# Reading a nanobody interface one mutation at a time

The target was bacterial 2,3,4,5-tetrahydropyridine-2,6-dicarboxylate N-acetyltransferase, or possibly one domain of it: MAINGPDVTLDHPAFIHPSAEIFGKVHIGRDASVWLNVVIRAENQSVEIGEGSNVQDFVMIHVGASTGTRIGRHCSIAHHSTVHGCTLGDNCLVGINVTIMDGAVIGKNCVIGGHSLITENTVIPDNSIVMGTPGRVVKTRNSFMQTRMNALAYVRNAKAYAAGRYREWDQPEFVAAMMAARAEFEREMAEAESAMAEQNAT

The starting binder was a nanobody of 118 residues: EVKLVESGGGLVQPGGSLRLSCAASGFTIMFYIMGWYRQTPGKQRDLVADIISSGDIEYGDSVKGRFTISRDNTKNTVYLQMNSLKPEDTAVYYCAALGLELLEPAYWGQGTQVTVSS

This is the structural model for those sequences.
Amino acid sequence: MAINGPDVTLDHPAFIHPSAEIFGKVHIGRDASVWLNVVIRAENQSVEIGEGSNVQDFVMIHVGASTGTRIGRHCSIAHHSTVHGCTLGDNCLVGINVTIMDGAVIGKNCVIGGHSLITENTVIPDNSIVMGTPGRVVKTRNSFMQTRMNALAYVRNAKAYAAGRYREWDQPEFVAAMMAARAEFEREMAEAESAMAEQNAT
Amino acid sequence: EVKLVESGGGLVQPGGSLRLSCAASGFTIMFYIMGWYRQTPGKQRDLVADIISSGDIEYGDSVKGRFTISRDNTKNTVYLQMNSLKPEDTAVYYCAALGLELLEPAYWGQGTQVTVSS
């Protein structure tokens, strides 16, 4: 089975498919997953993939000459995307066949629509919907619940694949589990909003 | 198989109300942006309203304040309450499910006709 180069560190990922090729200084966080035919290379700089994030089939992750790549927690990087020397905040969804280039900084709770190009050093604020070639913010919308739920669905699917089960999303138990998790994420959002309100009251 | 089935369309007088329903089967709506679109002959489908899983809603400008979208994830159903209907609201109304990865409708219903005329 193809596996990691000597500089790769793993913190209990949920699943790394054997067809993935991972080399250089790469850290893969807890419950993260790396899917079929993914290539990740960090010959200089580093790559960090946060807790519960998923790197889907055929994604390429590389670094820039002077920038590493950091993917936050609970991100989804959809099929065929290129993530190249950039930073993504938590709870982002990168759509199918997106390219994100060196020095780009994407805030939390963002959605990058499929086939978008995020050019070098572009700054995308939190809670943005981005589309286009070149990518532009087309809307401000807090996508946390959708992106967080998608990331959890992939954590569950990754654990199912690791156990030799390939029909997780078709199970009634899956739907029930996702409904229960939604209630927990709603509480998480409410607590975060309360914490921000306390800070701003000073 | 994935299916979206609209119901509740019909003929109504100006100022009247209708409630559209969209029942989904073969998938759960909680992972999708659910929306209503409408189309008059010869034109593109226009967004009427959409609603994400958290309940955040967007309305088209021409229906804001008159229409209300809602979702029931346990019944796997989306609704559109249409009040103060005008002749220009006459169209075929379509339910759609949008995935986040393309931000394009992945599934469409068959459509239901709404006609507002005296």
């Amino acid at each position: 089975m193809a596996i990691n180069g000597p500089d790769v560190t793993l913190d209990h990922p949920a699943f790394i498919h054997p067809s993935a090729e991972i080399f250089g200084k790469v850290h893969i966080g807890r419950d993260a997953s790396v899917w079929l035919n993914v290539v990740i290379r960090a010959e200089n700089q580093s790559v960090e993939i946060g807790e519960g994030s998923n790197v889907q089939d055929f994604v390429m992750i590389h670094v820039g000459a002077s920038t590493g790549t950091r993917i936050g927690r609970h991100c989804s990087i959809a099929h065929h995307s290129t993530v190249h020397g950039c930073t993504l905040g938590d709870n982002c969804l990168v759509g199918i066949n997106v390219t994100i280039m060196d020095g780009a900084v994407i805030g939390k709770n963002c959605v990058i629509g499929g086939h978008s190009l995020i050019t070098e050093n572009t700054v995308i604020p939190d809670n943005s919907i981005v589309m286009g070639t070149p990518g532009r913010v087309v809307k401000t919308r807090n996508s946390f619940m959708q992106t967080r739920m998608n990331a959890l669905a992939y954590v569950r699917n990754a654990k199912a694949y690791a156990a030799g089960r390939y029909r997780e999303w078709d199970q009634p138990e899956f739907v029930a589990a996702m409904m229960a998790a939604r209630a927990e994420f709603e509480r998480e959002m409410a607590e975060a909003e309360s914490a921000m309100a306390e800070q701003n009251a000073t | 198989e994935v299916k979206l089935v609209e119901s509740g369309g019909g003929l109504v007088q100006p100022g009247g109300s209708l409630r559209l329903s969209c029942a989904a089967s073969g998938f759960t709506i909680m992972f999708y942006i659910m929306g209503w679109y409408r189309q008059t002959p010869g034109k593109q489908r226009d967004l009427v309203a959409d609603i994400i899983s958290s309940g955040d809603i967007e309305y088209g400008d021409s229906v804001k304040g008159r229409f209300t979208i809602s979702r029931d994830n346990t019944k796997n159903t989306v609704y559109l309450q249409m009040n103060s209907l005008k002749p220009e609201d006459t169209a075929v109304y379509y339910c759609a499910a949008l995935g986040l990865e393309l931000l394009e409708p992945a599934y469409w219903g068959q459509g239901t006709q709404v006609t507002v005329s005296s």

Residues are numbered sequentially along each chain, without an antibody numbering scheme. All structures and binding effects described here were model predictions, and experiments might show something different.

The site spanned helices, strands and loops. In the binder's first recognition loop, CDR1, Met30 and Phe31 lay against a helical patch formed by target Met149, Phe174, Met178 and Met179. In CDR2, the acidic Asp50, Asp56 and Glu58 faced target Lys139 and Arg141. CDR3 placed Leu100, Glu101 and Leu103 along a surface that included target Leu93, Ile96, Val111 and Met131. All three binder loops reached target Gln146.

Each step made one mutation in the reference, meaning the best design up to that point. The starting binder was the first reference.

## 1. Asparagine in place of Tyr32

Binder Tyr32, in CDR1, made a hydrogen bond through its backbone to target Gln146. Asparagine here was predicted to be severely damaging and was set aside.

The variant could not be placed reliably on the target. Asparagine has the same backbone groups, so that bond alone did not explain the result. The aromatic ring may have supported the shape of the loop.

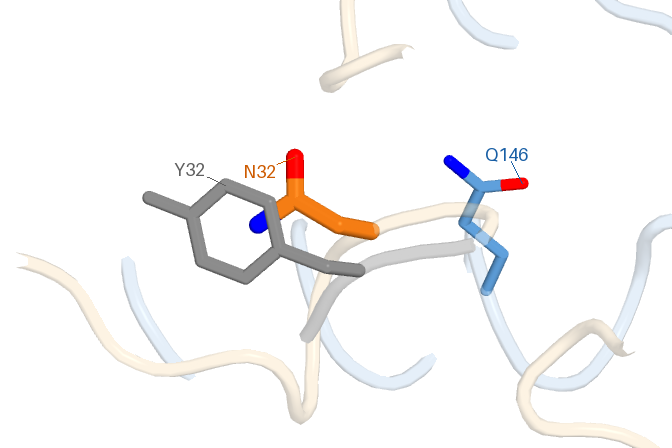
Asparagine in place of binder Tyr32 near target Gln146, with the old side chain gray, the new one orange and target residues blue, as in all the close-ups. Only one of the repeated predictions is pictured each time, with dashes for its possible hydrogen bonds; only those that persist from model to model count as bonds in the text.

## 2. Tryptophan in place of Asp56

In CDR2, Asp56 held target Arg141 through a salt bridge and a backbone hydrogen bond. Tryptophan was predicted to be tolerated, with no real change, so the reference stood.

The new ring only grazed target Arg141 and Glu193, while binder Phe31 gained contact with target Ala153. This salt bridge appeared dispensable, perhaps because binder Asp50 also paired with the arginine.

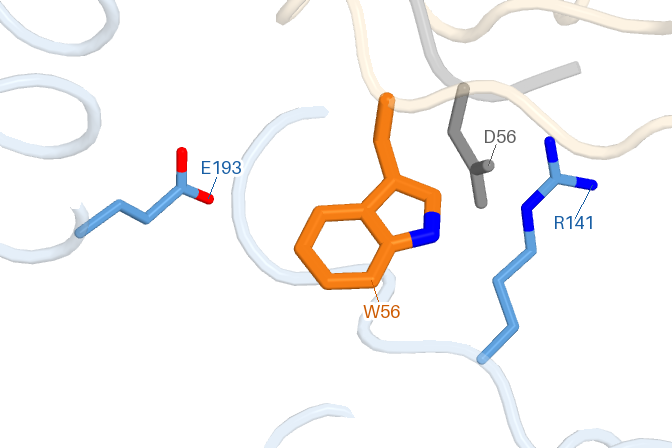
Tryptophan in place of binder Asp56, with target Arg141 and Glu193.

## 3. Phenylalanine in place of Leu103

Leu103 of CDR3 rested against target Val111, Gly113 and Met131. The prediction for phenylalanine was strongly damaging, and leucine stayed.

No dependable binding arrangement emerged. Both side chains are hydrophobic, so the larger, rigid ring may have fitted poorly with the binder seated as it was in this reference.

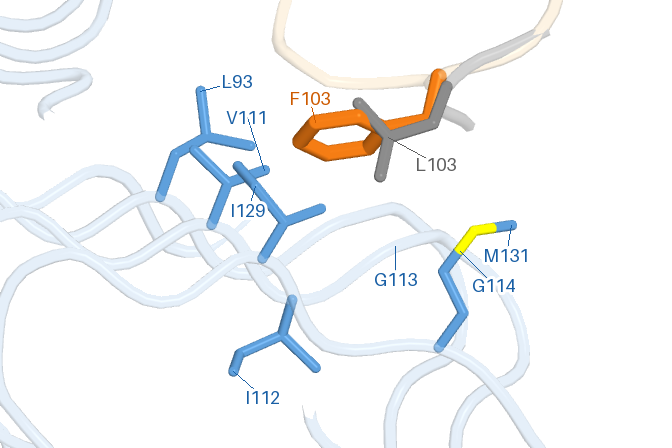
Phenylalanine in place of binder Leu103, overlaid on the reference pose, with target residues including Val111, Gly113 and Met131.

## 4. Tyrosine in place of Ile57

Binder Ile57, in CDR2, had only marginal contact with target Arg141. Tyrosine was predicted to be tolerated but brought no advantage, and it was not kept.

It engaged the arginine just as little, and binder Asp56 lost its backbone hydrogen bond to that residue. Exchanging one large side chain for another at the rim seemed to matter little.

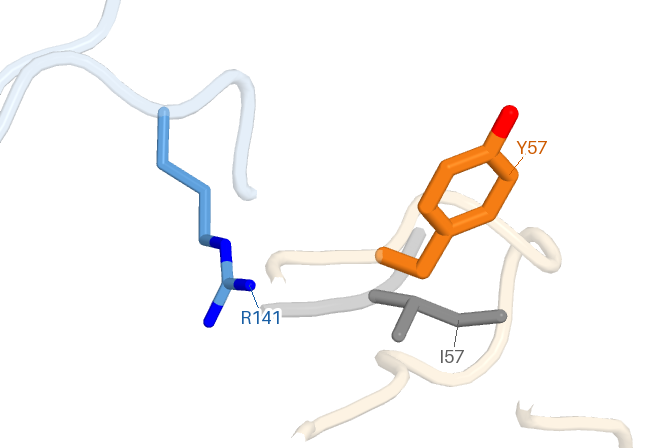
Tyrosine in place of binder Ile57, beside target Arg141.

## 5. Asparagine in place of Glu101

Glu101 in CDR3 lay against target Ala78 and Ile96, and its backbone bonded to the backbones of target Ile96 and Gly114. Asparagine was predicted to be highly damaging, so glutamate remained.

The binder's placement became uncertain. The mutation both shortened the side chain and removed its charge, and either change could have unsettled the backbone pairing.

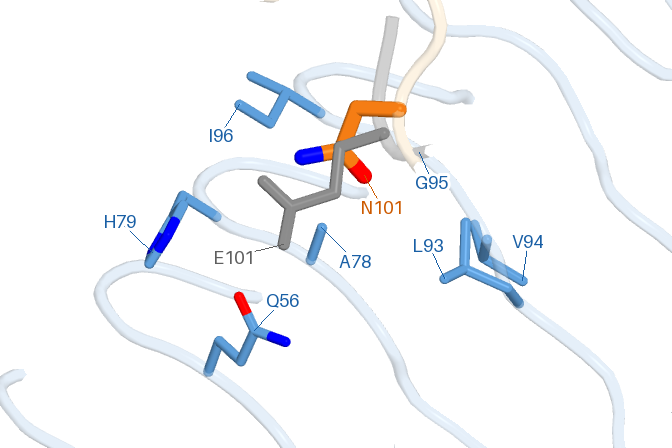
Asparagine in place of binder Glu101, with target residues including Ala78, His79 and Ile96.

## 6. Aspartate in place of Ile52

In CDR2, Ile52 leaned on target Gln146. Aspartate left the predicted binding about level: it was tolerated, but not carried forward.

It kept the Gln146 contact and formed a salt bridge with target Arg141, while binder Asp56 lost its backbone bond to that arginine. The gain and loss may have cancelled. Charged groups also pay a price for leaving water, so an extra salt bridge need not help.

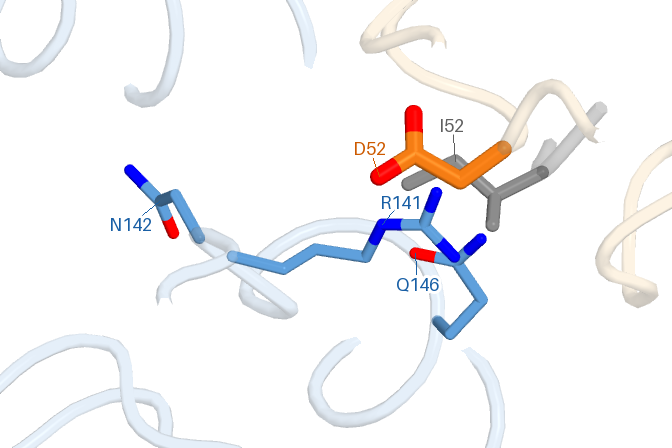
Aspartate in place of binder Ile52, with target Arg141, Asn142 and Gln146.

## 7. Asparagine in place of Ser53

Ser53 of CDR2 touched target Gln146 and hydrogen-bonded to target Arg182 through both backbone and side chain. Asparagine was predicted to be advantageous, and this variant became the reference.

Asn53 lay against target Glu186. Binder Met30 gained contact with target Val175 and a backbone bond to Arg182, and binder Phe31 gained a backbone bond to target Gln146. Binder Ser54, Glu58 and Glu101 lost some packing. The benefit probably reflected a resettling of the interface more than any single bond.

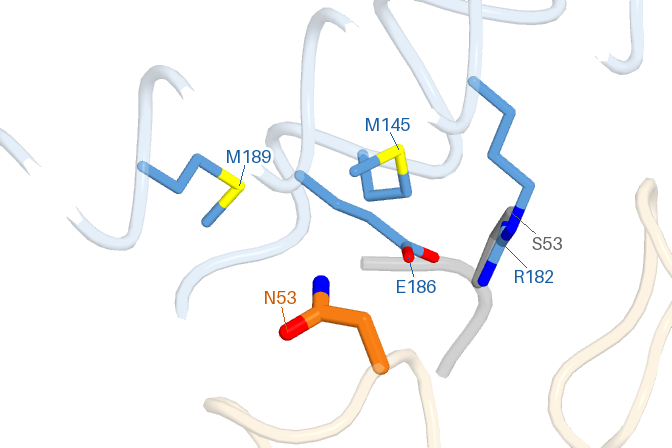
Asparagine in place of binder Ser53, with the old binder overlaid on the new pose near target Met145, Arg182, Glu186 and Met189.

## 8. Isoleucine in place of Phe31

Besides its backbone bond to target Gln146, Phe31 in CDR1 nestled among target Met149, Phe174 and Met178. Predicted to be severely damaging, isoleucine was discarded.

It retained only a faint contact with Met178, and contacts gained by binder Glu101 did not compensate. A short, branched side chain probably could not fill the space that a flat ring occupied between the methionines and the target's own ring.

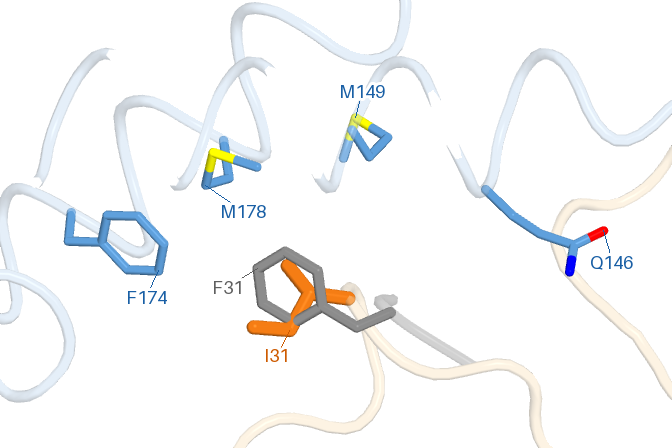
Isoleucine in place of binder Phe31, with target Gln146, Met149, Phe174 and Met178.

## 9. Threonine in place of Leu100

Leu100 of CDR3 contacted target Leu93, Gln146 and Asn150. Threonine had a strongly damaging predicted effect, and the reference was unchanged.

The complex had no well-defined arrangement. Being smaller and more polar, threonine probably could not reproduce leucine's packing across these residues.

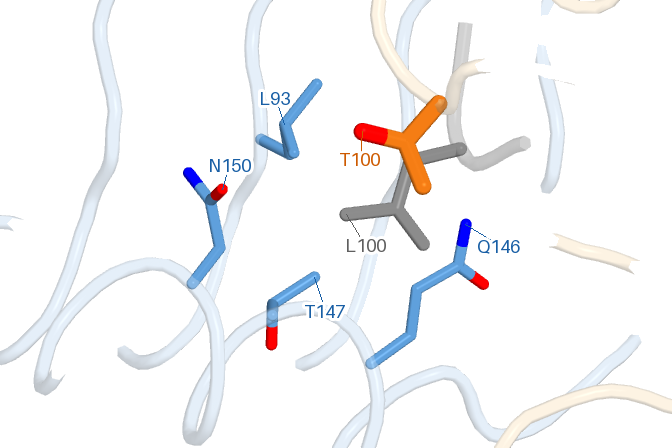
Threonine in place of binder Leu100, with target Leu93, Gln146, Thr147 and Asn150.

## 10. Lysine in place of Asp50

Binder Asp50, in CDR2, formed a salt bridge with target Arg141. Reversing its charge with lysine was predicted to be very damaging, and aspartate was retained.

The variant found no convincing position. A positive side chain facing target Arg141 and nearby Lys139 suggested repulsion, although losing the salt bridge might have been enough.

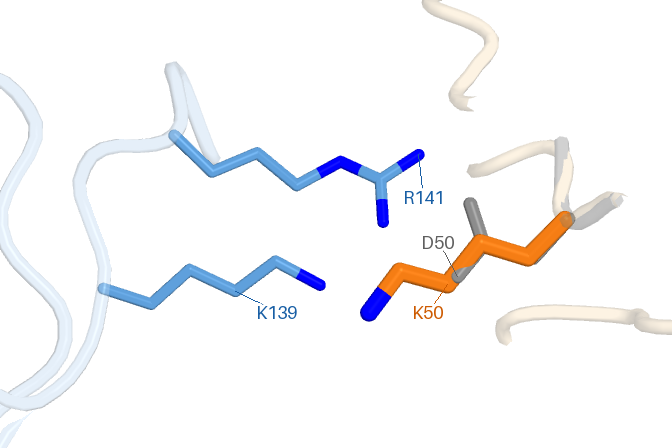
Lysine in place of binder Asp50, overlaid on the reference pose with target Lys139 and Arg141.

## 11. Glutamine in place of Asp50

This step gave the same partner of target Arg141 a neutral, polar side chain. Glutamine too was predicted to be severely damaging and was dropped.

Placement was again unreliable. Repulsion could not account for both results, which pointed to a need for aspartate's negative charge, its short reach, or both.

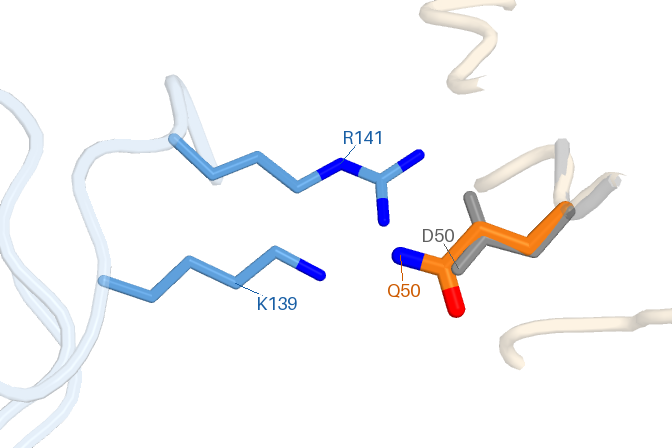
Glutamine in place of binder Asp50, overlaid on the reference pose with target Lys139 and Arg141.

## 12. Proline in place of Leu100

Binder Leu100 still lay against target Leu93, Gln146 and Asn150. Proline was predicted to be heavily damaging, so leucine stayed.

No trustworthy contacts could be assigned. As with threonine, lost packing was a likely cause. Proline also restricts the backbone, which may have disturbed neighbouring binder Glu101.

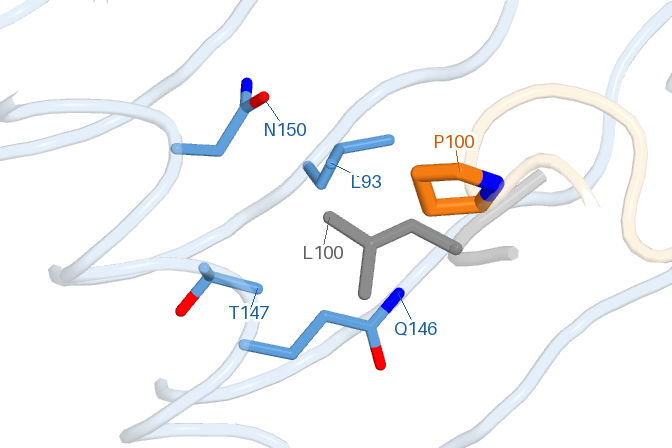
Proline in place of binder Leu100, with target Leu93, Gln146, Thr147 and Asn150.

## 13. Phenylalanine in place of Leu103, alongside Asn53

In the reference carrying Asn53, binder Leu103 touched target Ile129 and Met131. This time phenylalanine was predicted to be tolerated, making no appreciable difference, and it was not adopted.

The ring kept both contacts and reached target Lys139. Only binder position 53 distinguished this variant from that of step 3, so the altered seating may have made room for it. A mutation's predicted effect could thus depend on a residue in another loop.

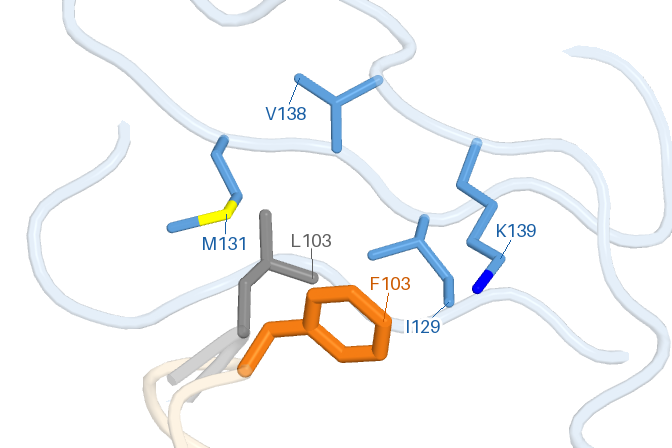
Phenylalanine in place of binder Leu103, with target Ile129, Met131, Val138 and Lys139.

## 14. Alanine in place of Ile57

Ile57 of CDR2 still only brushed target Arg141. Trimming it to alanine was predicted to be advantageous, and Ala57 joined Asn53 in the reference.

Alanine itself hardly met the arginine. Elsewhere, binder Phe31 gained contact with target Ala153, and binder Asn53 gained contact with target Met145 and a backbone bond to Gln146. The backbone bonds from binder Met30 and Phe31 disappeared, as did binder Ile33's contact with target Gln146. The local contacts did not explain the gain, but a smaller residue may have let CDR2 settle differently.

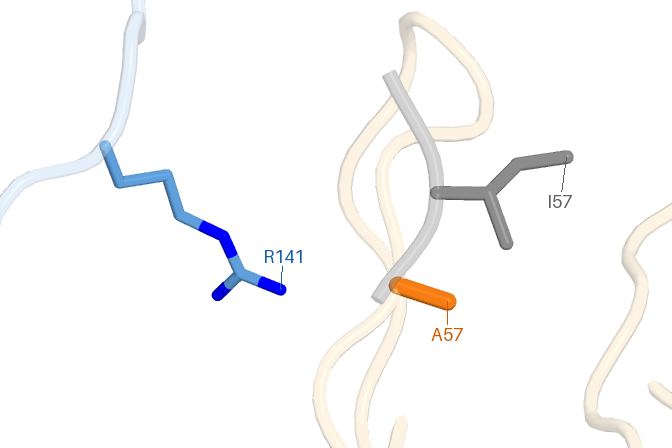
Alanine in place of binder Ile57, beside target Arg141.

## 15. Leucine in place of Ile52

Binder Ile52 now contacted both Arg141 and Gln146 of the target. Its isomer leucine was advantageous in the prediction and was carried forward with Asn53 and Ala57.

Leucine kept the same partners. Binder Asn53 gained hydrogen bonds to the backbone and side chain of target Gln146, giving up packing and a side-chain bond with target Arg182. Binder Glu58 gained a salt bridge to target Arg141, while binder Asp50 lost one to target Lys139. Moving the branch point away from the backbone may have helped these neighbours align.

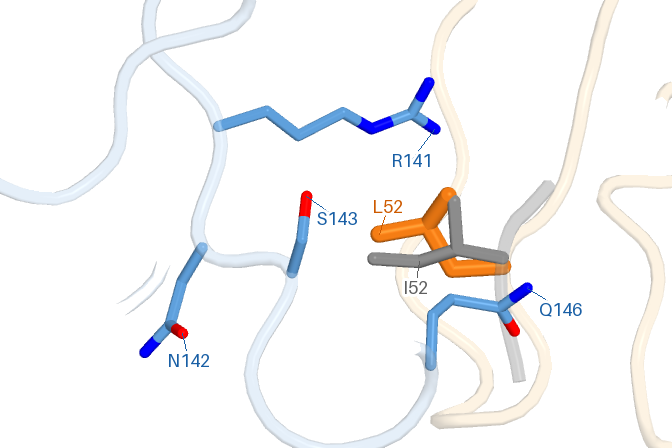
Leucine in place of binder Ile52, with target Arg141, Asn142, Ser143 and Gln146.

## 16. Serine in place of Gly55

Gly55 in CDR2 lay just within reach of target Arg182. Serine was predicted to be damaging, though less so than the earlier damaging mutations, and glycine was kept.

Serine hydrogen-bonded to target Glu193, and binder Met30 and Leu52 gained backbone bonds to target Arg182. However, Leu52 lost contact with target Arg141, and binder Asn53 lost hydrogen bonds to target Gln146. Glycine's flexibility may have allowed a turn that was worth more than the added bonds.

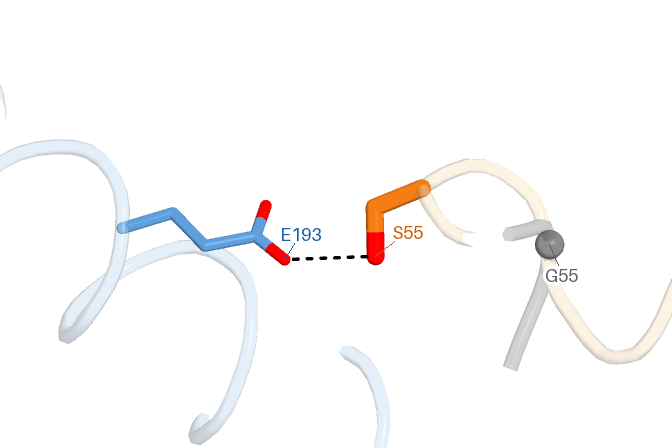
Serine in place of binder Gly55, with the old binder overlaid on the new pose near target Glu193.

## 17. Serine in place of Ala57

Binder Ala57 made only glancing contact with target Arg141. Serine was predicted to be tolerated, with an essentially neutral effect, so alanine remained.

The contacts did not change. Together with the isoleucine and tyrosine variants, this suggested that small size mattered more here than polarity.

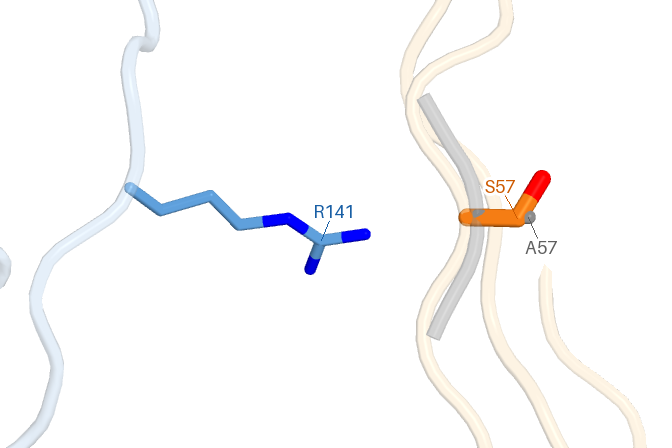
Serine in place of binder Ala57, beside target Arg141.

## 18. Glycine in place of Ser54

Ser54 of CDR2 rested against target Met145 and Met189. Removing its side chain was predicted to be tolerated, without net gain, and the reference stood.

Glycine only skimmed target Met145 and Arg182. Binder Asn53 traded side-chain bonds with target Gln146 for one with Arg182, binder Leu52 shifted from target Gln146 to Ser143, and binder Tyr32 gained a backbone bond to Gln146. These exchanges apparently balanced.

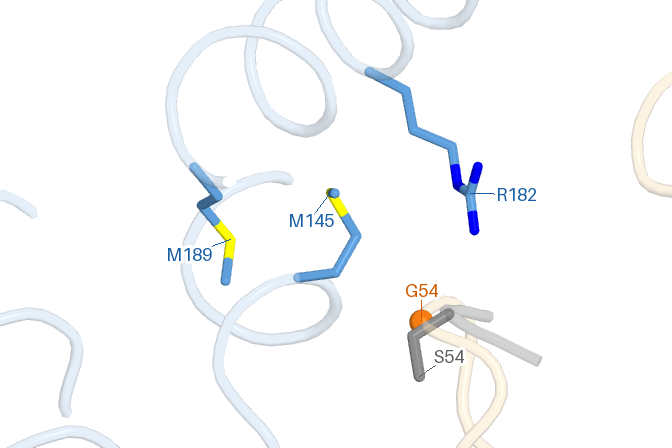
Glycine in place of binder Ser54, with target Met145, Arg182 and Met189.

## The best design and what the predictions favored

The best design of the series carried leucine in place of Ile52, asparagine in place of Ser53 and alanine in place of Ile57: EVKLVESGGGLVQPGGSLRLSCAASGFTIMFYIMGWYRQTPGKQRDLVADILNSGDAEYGDSVKGRFTISRDNTKNTVYLQMNSLKPEDTAVYYCAALGLELLEPAYWGQGTQVTVSS

Together, these mutations were predicted to be strongly advantageous over the start, and the interface was modelled with confidence.

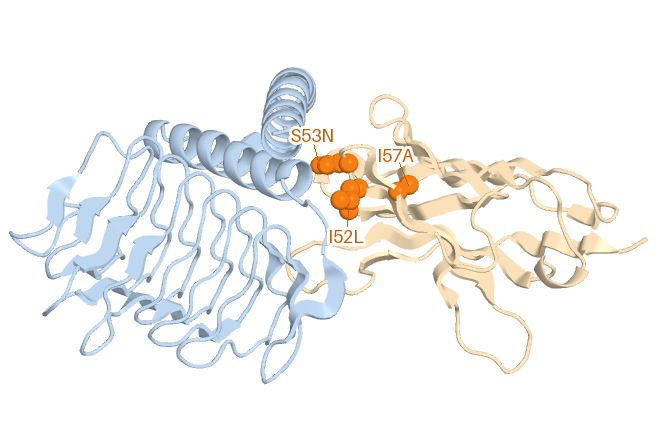
The whole final complex, with the target pale blue, the binder pale orange and the side chains of binder Leu52, Asn53 and Ala57 as orange spheres.

The predictions favored a binder anchored through all three loops. CDR1 needed the aromatic Phe31 against the target's methionine-rich patch, with Tyr32 beside it. CDR2 needed the short, acidic Asp50 opposite target Arg141, whereas the charge on binder Asp56 was expendable. CDR3 needed the hydrophobic Leu100 against target Leu93 and Gln146, and Glu101 where its backbone paired with target Ile96 and Gly114.

Around those anchors, the favored CDR2 had leucine at 52, asparagine at 53 within bonding reach of target Gln146, glycine at 55 and a small residue at 57. The predictions argued against removing the rings at binder positions 31 and 32, neutralizing or reversing the charge at 50, and shortening the side chains at 100 and 101. At 103, leucine was the safer choice, since phenylalanine was tolerated in only one of the two backgrounds tried.